User: The target is the divalent-cation tolerance protein CutA from Helicobacter.

Target sequence: MLLIYTTTPTKKEAKKLIKILLQVRLCACVQRHKIKSSYVWQKKGKDTICKESEYLLILKTLPVHYKEIEKLLLTHHSYEIPQIIAFEAKAQPSYENWLTLTLQKPSA

Starting antibody Fv: VH: QVQLVQSGAEVKKPGSSVKVSCKSSGGSIKELSVSWVRQAPGQGLDWMGGIIPDVEFTAYAQKFQGRVTISADIFSNTAYMELNSLTSEDTAVYFCARQPPEQLLFTMGVWGQGTTVTVSS VL: QSALTQPPAVSGTPGQRVTISCSGSDSDFDSFEMNWYQQFPGTAPKLLIYSNNQRPSVVPDRFSGSKSGTSASLAISGLQSEDEAEYYCAALDIIKLLYVFGGGTQLTVL

Computed backbone of the complex, before any changes:
Amino acid sequence: MLLIYTTTPTKKEAKKLIKILLQVRLCACVQRHKIKSSYVWQKKGKDTICKESEYLLILKTLPVHYKEIEKLLLTHHSYEIPQIIAFEAKAQPSYENWLTLTLQKPSA
Amino acid sequence: QVQLVQSGAEVKKPGSSVKVSCKSSGGSIKELSVSWVRQAPGQGLDWMGGIIPDVEFTAYAQKFQGRVTISADIFSNTAYMELNSLTSEDTAVYFCARQPPEQLLFTMGVWGQGTTVTVSS
Amino acid sequence: QSALTQPPAVSGTPGQRVTISCSGSDSDFDSFEMNWYQQFPGTAPKLLIYSNNQRPSVVPDRFSGSKSGTSASLAISGLQSEDEAEYYCAALDIIKLLYVFGGGTQLTVL
Repeated sequence: MLLIYTTTPTKKEAKKLIKILLQVRLCACVQRHKIKSSYVWQKKGKDTICKESEYLLILKTLPVHYKEIEKLLLTHHSYEIPQIIAFEAKAQPSYENWLTLTLQKPSA
Repeated sequence: QVQLVQSGAEVKKPGSSVKVSCKSSGGSIKELSVSWVRQAPGQGLDWMGGIIPDVEFTAYAQKFQGRVTISADIFSNTAYMELNSLTSEDTAVYFCARQPPEQLLFTMGVWGQGTTVTVSS
Repeated sequence: QSALTQPPAVSGTPGQRVTISCSGSDSDFDSFEMNWYQQFPGTAPKLLIYSNNQRPSVVPDRFSGSKSGTSASLAISGLQSEDEAEYYCAALDIIKLLYVFGGGTQLTVL
């Protein structure tokens, strides 16, 4: 299976992306966490430590969907440089089977 | 059984607006997409846009961007489409349609009866 | 906006198998989920095929859908006079989150 980490600035945007990702069957499950981020960003020509509150989304999906998820997120994200980081993961067999069946497009 | 009942026919003057309603019975629209589709006389189907009400996600076809507003009232289980700056080319039948559960976004499994909008001077 | 291209008309005789094509000019056609709709004059459209090849239980099994490469097809076997209608292919663009109809195909049963 594949885990994808991405962030949004607001809860409203997070809920919208979650609904969309599930409604197009690119993800079987999405977990949402409120987080605080600290990062280096250039302000007025100087590297500055910035701090923000934002929302982390953990997308549960399959490797075959990565490119479509990346394109969707790049198209619809509000950030200039959105975080899209993928991890290959092992899941126990019954969970992985559920994930695979859920991400098959609607078939009778 | 889910049914979609639209508001009645309307006759409008150029430059005015129309707002068509689409009330669902027998099933909620809260978490499922509702689409609006128009069909001019003798023409094909034209997807105007859609909404997922609970997350207030809206999408509009480029042809209608800036003139159409799609909204929903989850309490009354009713979707709305408002089209502004009407011209005679907006004379058409306007349909609402709802996504079936377990199918993809904007799939149109249940349709309203259609609302005829006539734009004439 | 990506266009879905259908022939404007097809015809057949009762009992014949007919095919209605739908092709995309968009490079992302592989990502499209294809639906088909049937419309009789003066009525609302009806969902005929969803998810490329799936059929609602109320739709007869002589209707079938397929998709490969840059095209999709609706096949009607055992053609009947009641099949005379307008047929639309349609797709969700899962990247743009937009829906599009083809131009429609009038089926005439001779």

Reply: All structures and binding effects here are computed predictions, untested in the laboratory.

User: Numbering each chain sequentially, what does the first trial, heavy-chain E102->F + light-chain S51->W, do?

Reply: The modelled interface improves, and this becomes the running best. Light-chain S51 has no stable contact, whereas tryptophan lies against target R25, K105 and P106, plausibly because its broad ring suits proline and the long stems of basic residues. Heavy-chain 102 goes from grazing target R25 to a backbone hydrogen bond with it, and heavy-chain L105 gains packing against target Q23. Neither substitution can take sole credit.

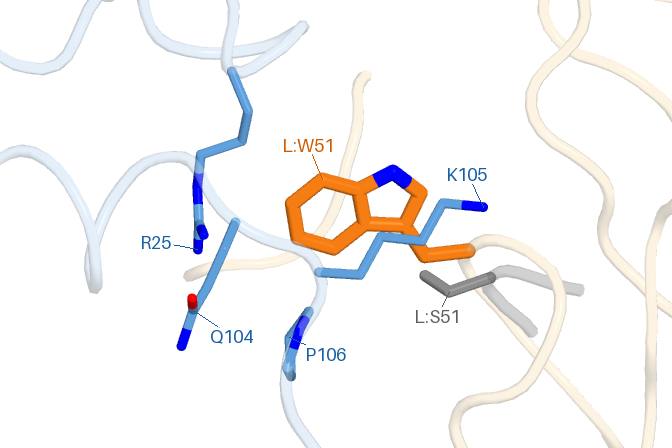
Light-chain S51->W near target R25, Q104, K105 and P106, with the old side chain gray, the new one orange and target residues blue. Each close-up shows one of several predicted models, with close polar atoms joined by dashes; the text follows the consensus of the predictions, so the two can differ.

User: What about heavy-chain E56->D + light-chain I94->V?

Reply: The pair is predicted to be harmless but no gain, so the running best stays. The shorter aspartate loses the salt bridge to target K12, while valine keeps target V24 and lets go of L26. Both lost contacts seem dispensable.

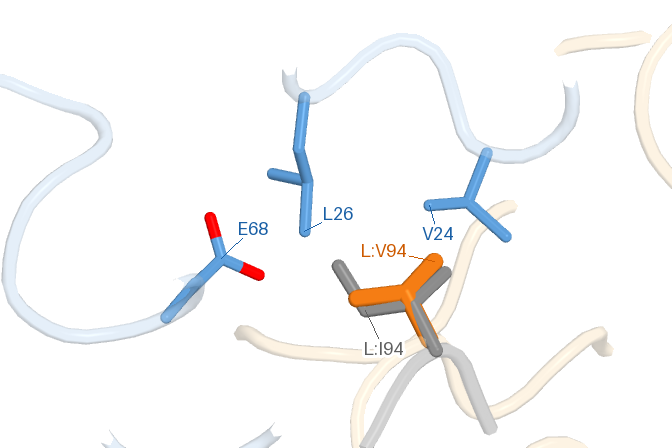
Light-chain I94->V with target V24, L26 and E68.

User: And heavy-chain Q99->K + light-chain L97->F?

Reply: The predicted effect is strongly negative. Lysine gives up glutamine's hydrogen bond to target Q23. Phenylalanine adds target L72 to leucine's contacts with I20 and H76, but light-chain I95 comes away from target E68. The lost bond or the extra bulk could be responsible.

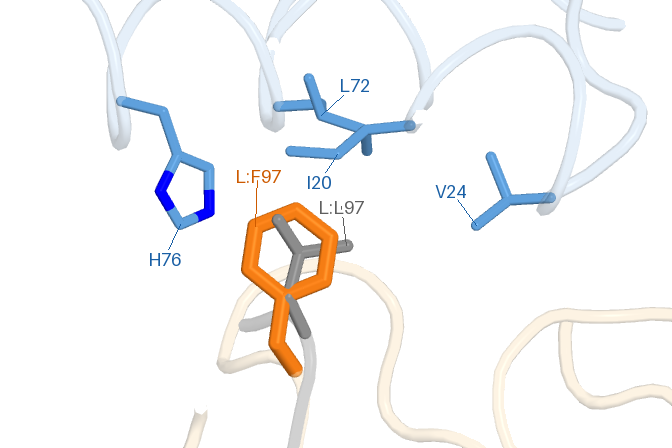
Light-chain L97->F with target I20, V24, L72 and H76.

User: How does light-chain L92->Y + K96->G fare?

Reply: The modelled interaction gets much weaker. Tyrosine rests against target V24, which leucine only brushes, and position 96 remains marginal to target H76. These contacts don't explain the drop, though glycine may loosen CDR-L3.

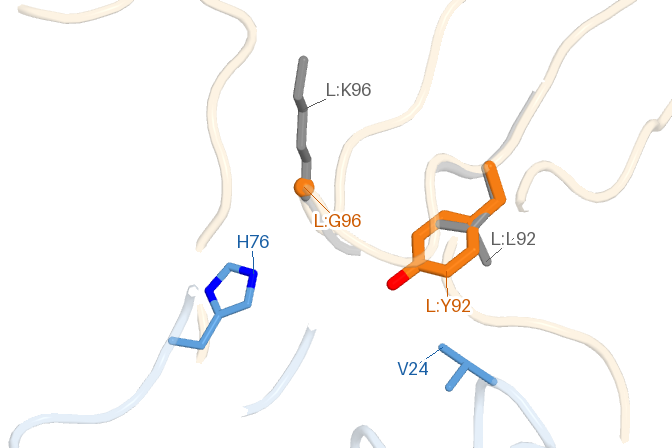
Light-chain L92->Y + K96->G with target V24 and H76.

User: What happens with heavy-chain E31->Y + F57->V?

Reply: The modelled interface deteriorates. Position 31 keeps its backbone hydrogen bond to target Q23 and adds one to K19, and valine still meets target K16 and I20. The cause is unclear, but valine offers less surface, and tyrosine removes a negative charge beside a lysine-rich helix.

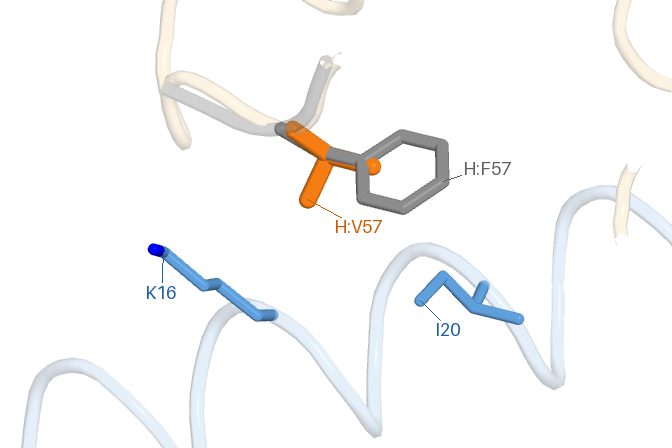
Heavy-chain F57->V with target K16 and I20.

User: And heavy-chain I52->N + F102->Y?

Reply: This is predicted to be harmful. Asparagine trades isoleucine's packing against target K19 for a hydrogen bond to Q23. Tyrosine retains the backbone bond to target R25, and heavy-chain E31 gains one to target K19. Polar bonds may be poor compensation for nonpolar cover on the lysine's stem.

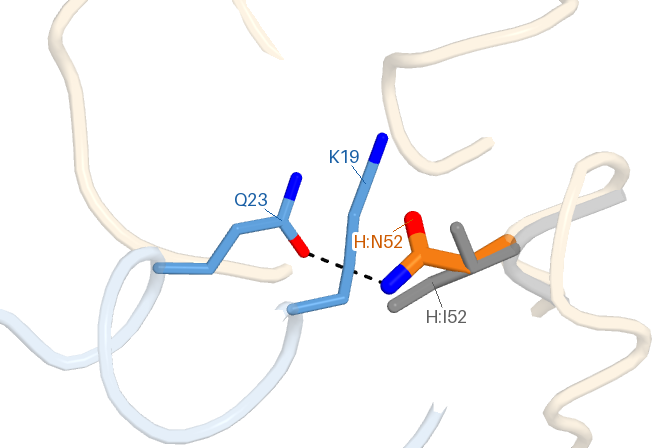
Heavy-chain I52->N with target K19 and Q23.

User: What does heavy-chain L105->N + light-chain K96->F give?

Reply: The predicted effect is severely negative, and the complex cannot be placed reliably, so the new contacts are unknown. Heavy-chain L105 in the running best sits against target Q23 and V24 and bonds backbone to backbone with Q23, while light-chain K96 only skims target H76. Losing the leucine is a plausible cause, though not isolated.

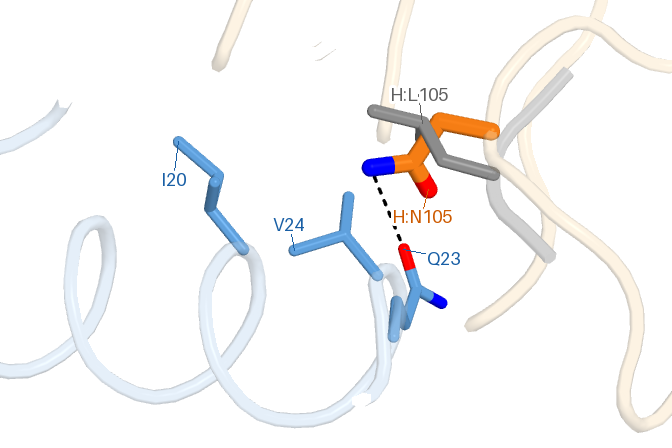
Heavy-chain L105->N with target I20, Q23 and V24.

User: How about heavy-chain F57->K + L104->I?

Reply: The modelled interface deteriorates sharply. Lysine loses the ring's packing against target K16 and I20 and brings positive charge toward an already basic helix. Isoleucine keeps leucine's contacts with target V24 and R25, although heavy-chain L105 slips off V24. The lysine looks the likelier culprit.

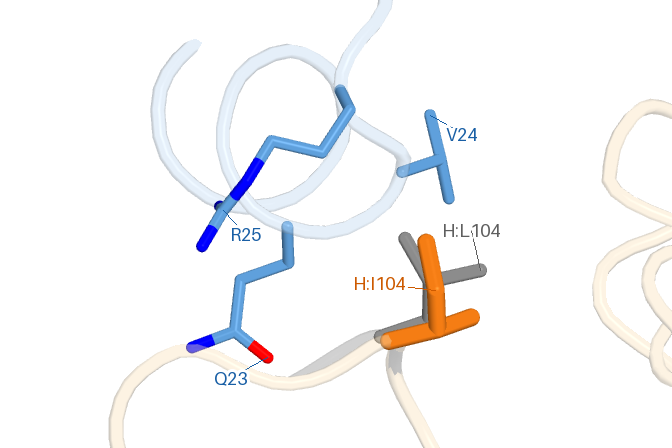
Heavy-chain L104->I with target Q23, V24 and R25.

User: What if heavy-chain F57->V + light-chain L97->F are combined?

Reply: The modelled interaction becomes far weaker. Both residues keep their target partners, K16 and I20 for valine and I20 and H76 for phenylalanine, but light-chain I95 loses its backbone hydrogen bond to target H76. Both trials with light-chain L97->F disturb I95, suggesting that the ring crowds this loop.

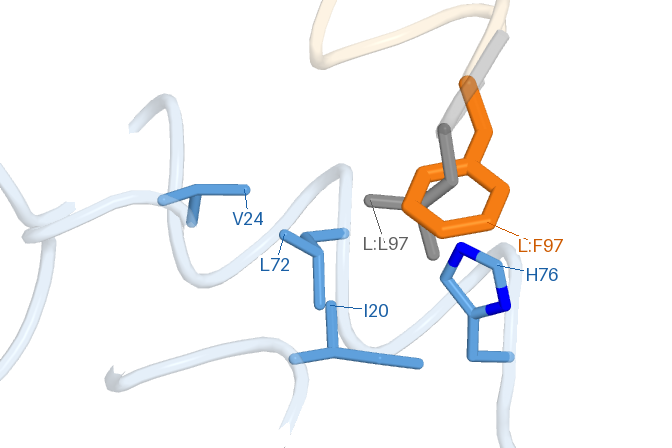
Light-chain L97->F with target I20, V24, L72 and H76.

User: And heavy-chain L32->P + L104->Q?

Reply: The predicted effect is negative. Glutamine gives up leucine's nonpolar packing against target V24 and R25. Proline loses a faint contact with target Q23, and neighbouring heavy-chain E31 loses its backbone bond there, perhaps because CDR-H1 shifts. Heavy-chain E56 gains packing against target K12, apparently without compensating.

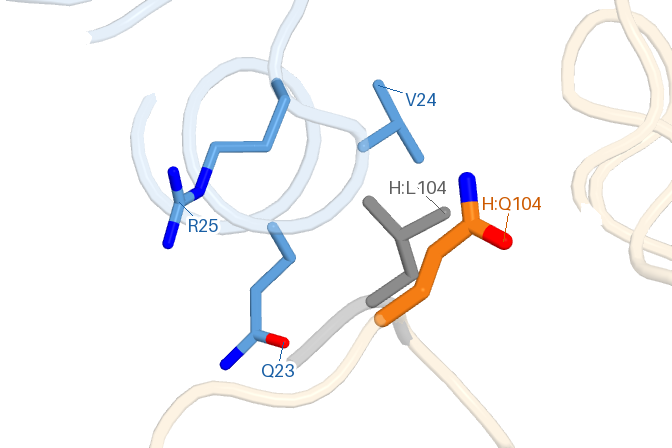
Heavy-chain L104->Q with target Q23, V24 and R25.

User: What comes of heavy-chain I52->S + F57->H?

Reply: They are predicted to be very harmful. Neither polar replacement holds a lasting contact, where the originals cover target K16, K19 and I20. Heavy-chain D54 settles against target K19, heavy-chain V55 moves from target K15 and K16 to I20, and heavy-chain L105 loses its backbone bond to target Q23. CDR-H2 seems to need its hydrophobic side chains to stay seated.

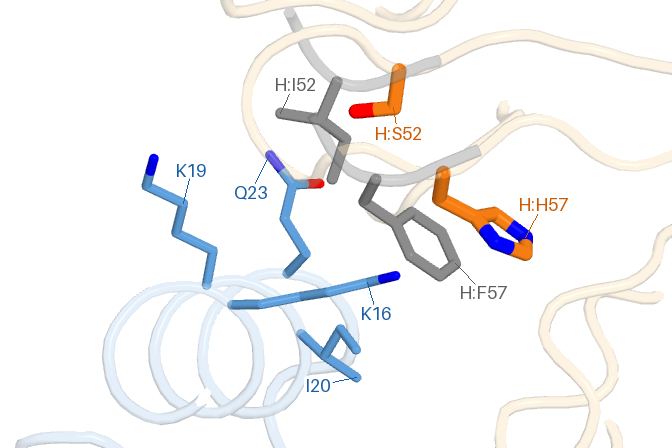
Heavy-chain I52->S + F57->H with target K16, K19, I20 and Q23.

User: How does heavy-chain L104->P + light-chain I94->V do?

Reply: The modelled interaction gets weaker. Proline leaves target V24 and R25 and only grazes Q23, while valine again drops target L26. Since that valine is tolerated alongside heavy-chain E56->D, proline is the more probable cause.

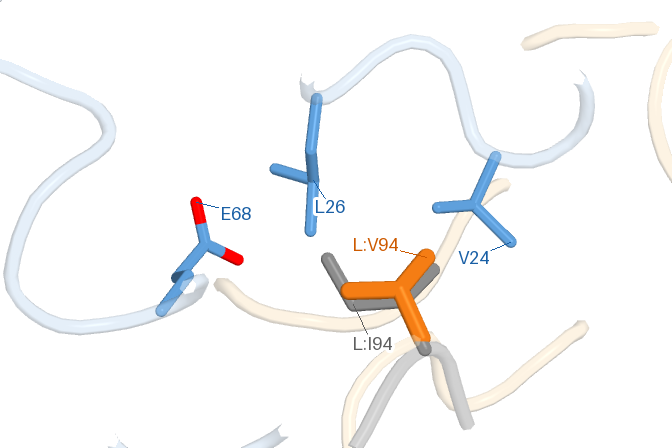
Light-chain I94->V with target V24, L26 and E68.

User: And heavy-chain L105->Y + light-chain I95->L?

Reply: The modelled interface deteriorates badly, with no trustworthy arrangement from which to read contacts. In the running best, heavy-chain L105 holds target Q23 and V24, and light-chain I95 lies against target E68 and K71 with a backbone bond to H76. Either site may demand a particular shape.

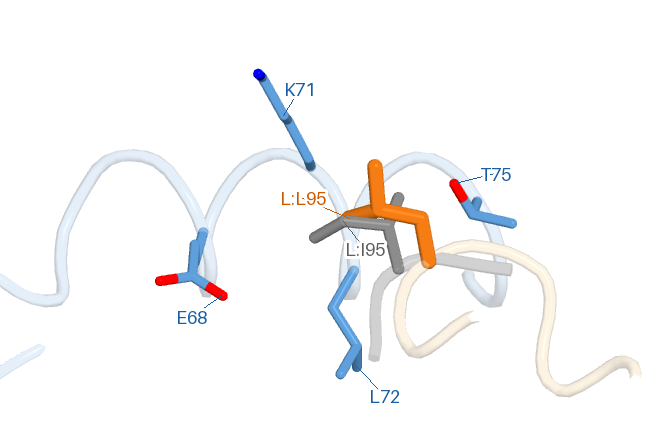
Light-chain I95->L with target E68, K71, L72 and T75.

User: What about light-chain D30->P + L97->V?

Reply: The predicted effect is neutral, leaving the running best in place. Position 30 stays peripheral to target E68. Valine keeps target I20 and H76 and adds L72, so a smaller aliphatic residue appears to fit.

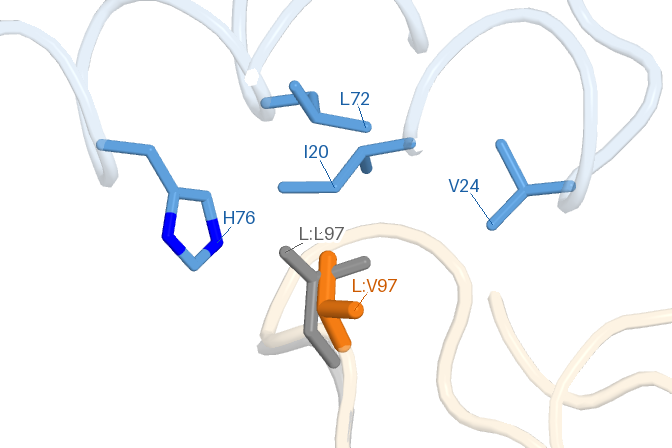
Light-chain L97->V with target I20, V24, L72 and H76.

User: And heavy-chain E56->L + L104->S?

Reply: This pair is predicted to be harmful. Leucine forfeits the salt bridge to target K12. Serine swaps packing against target V24 and R25 for a hydrogen bond to the Q23 backbone, while heavy-chain L105 loses its own bond and packing there. The salt bridge seems dispensable with heavy-chain E56->D, which points toward the serine.

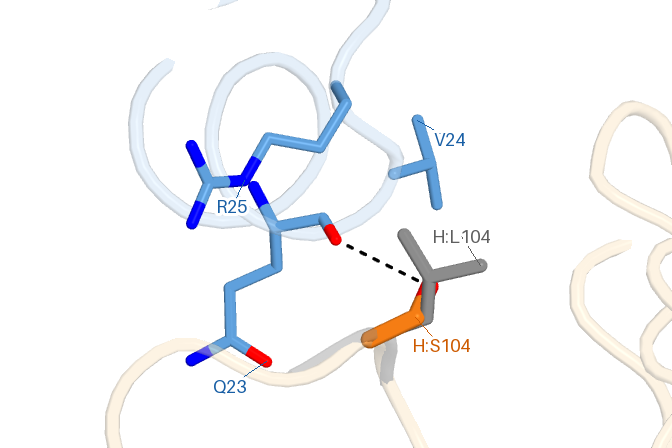
Heavy-chain L104->S with target Q23, V24 and R25.

User: What does heavy-chain Q99->N + light-chain I95->W do?

Reply: The modelled interaction gets much weaker. Asparagine, shorter than glutamine, no longer reaches target Q23. Tryptophan still touches target E68 and K71, but the backbone bond to H76 disappears, possibly because its bulk displaces the loop. Either loss could matter.

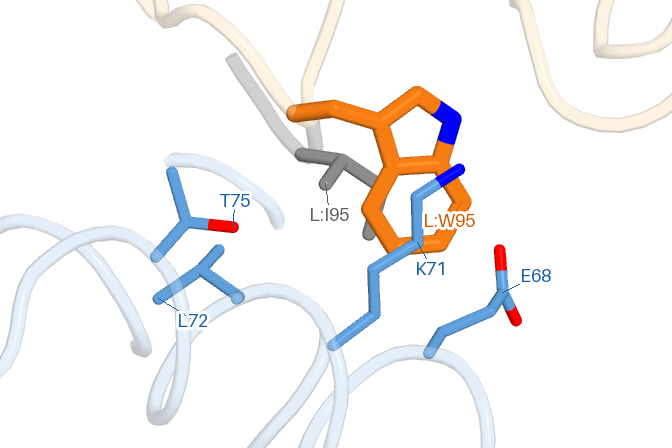
Light-chain I95->W with target E68, K71, L72 and T75.

User: And heavy-chain L104->I + light-chain E33->Q?

Reply: The pair is predicted to be helpful and becomes the running best. Light-chain E33, salt-bridged to target K105 in the starting design, sits near the like-charged target E68 going into this trial. Glutamine removes that likely repulsion and hydrogen-bonds to the backbone of target V24. Isoleucine keeps target R25 but leaves V24. Light-chain W51 gains target L103, while light-chain Q54 loses target P106. Glutamine offers the clearer explanation, though it is never tried alone.

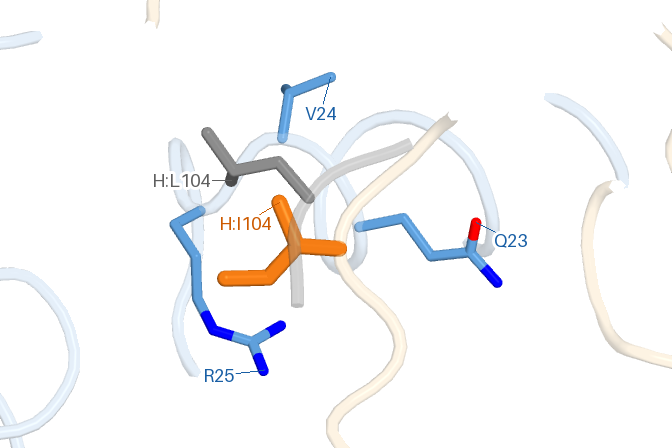
Heavy-chain L104->I with target Q23, V24 and R25.

User: Which design is best overall?

Reply: That one, carrying heavy-chain E102->F + L104->I and light-chain E33->Q + S51->W. Its interface is modelled with confidence and predicted to be better than the starting one.

Final sequence: VH: QVQLVQSGAEVKKPGSSVKVSCKSSGGSIKELSVSWVRQAPGQGLDWMGGIIPDVEFTAYAQKFQGRVTISADIFSNTAYMELNSLTSEDTAVYFCARQPPFQILFTMGVWGQGTTVTVSS VL: QSALTQPPAVSGTPGQRVTISCSGSDSDFDSFQMNWYQQFPGTAPKLLIYWNNQRPSVVPDRFSGSKSGTSASLAISGLQSEDEAEYYCAALDIIKLLYVFGGGTQLTVL

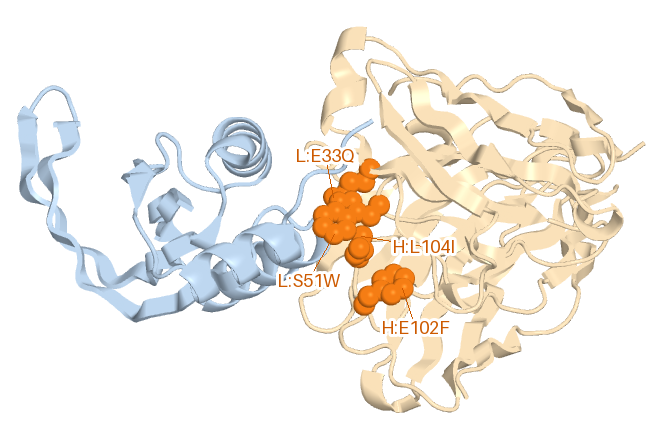
The whole final complex, with the target pale blue, the binder pale orange and side chains that differ from the start as orange spheres.

User: What does this target want from a binder?

Reply: Paired substitutions leave individual roles inferred, but the predictions favor hydrophobic cover on the target's K16, K19 and I20 from heavy-chain I52 and F57, with acidic residues nearby. At target Q23 and V24 they favor heavy-chain L105 with its backbone bond, heavy-chain Q99 for its reach, and a neutral hydrogen-bonding glutamine at light-chain 33. Around target R25, they favor leucine or isoleucine at heavy-chain 104, phenylalanine at heavy-chain 102 and tryptophan at light-chain 51. Toward target E68 to H76, they favor light-chain I95 and a modest aliphatic residue at light-chain 97.

They disfavor polar or smaller replacements at heavy-chain 52 and 57, polar residues or proline at heavy-chain 104, replacing heavy-chain Q99 or L105, aromatic bulk in CDR-L3, and negative charge beside target E68.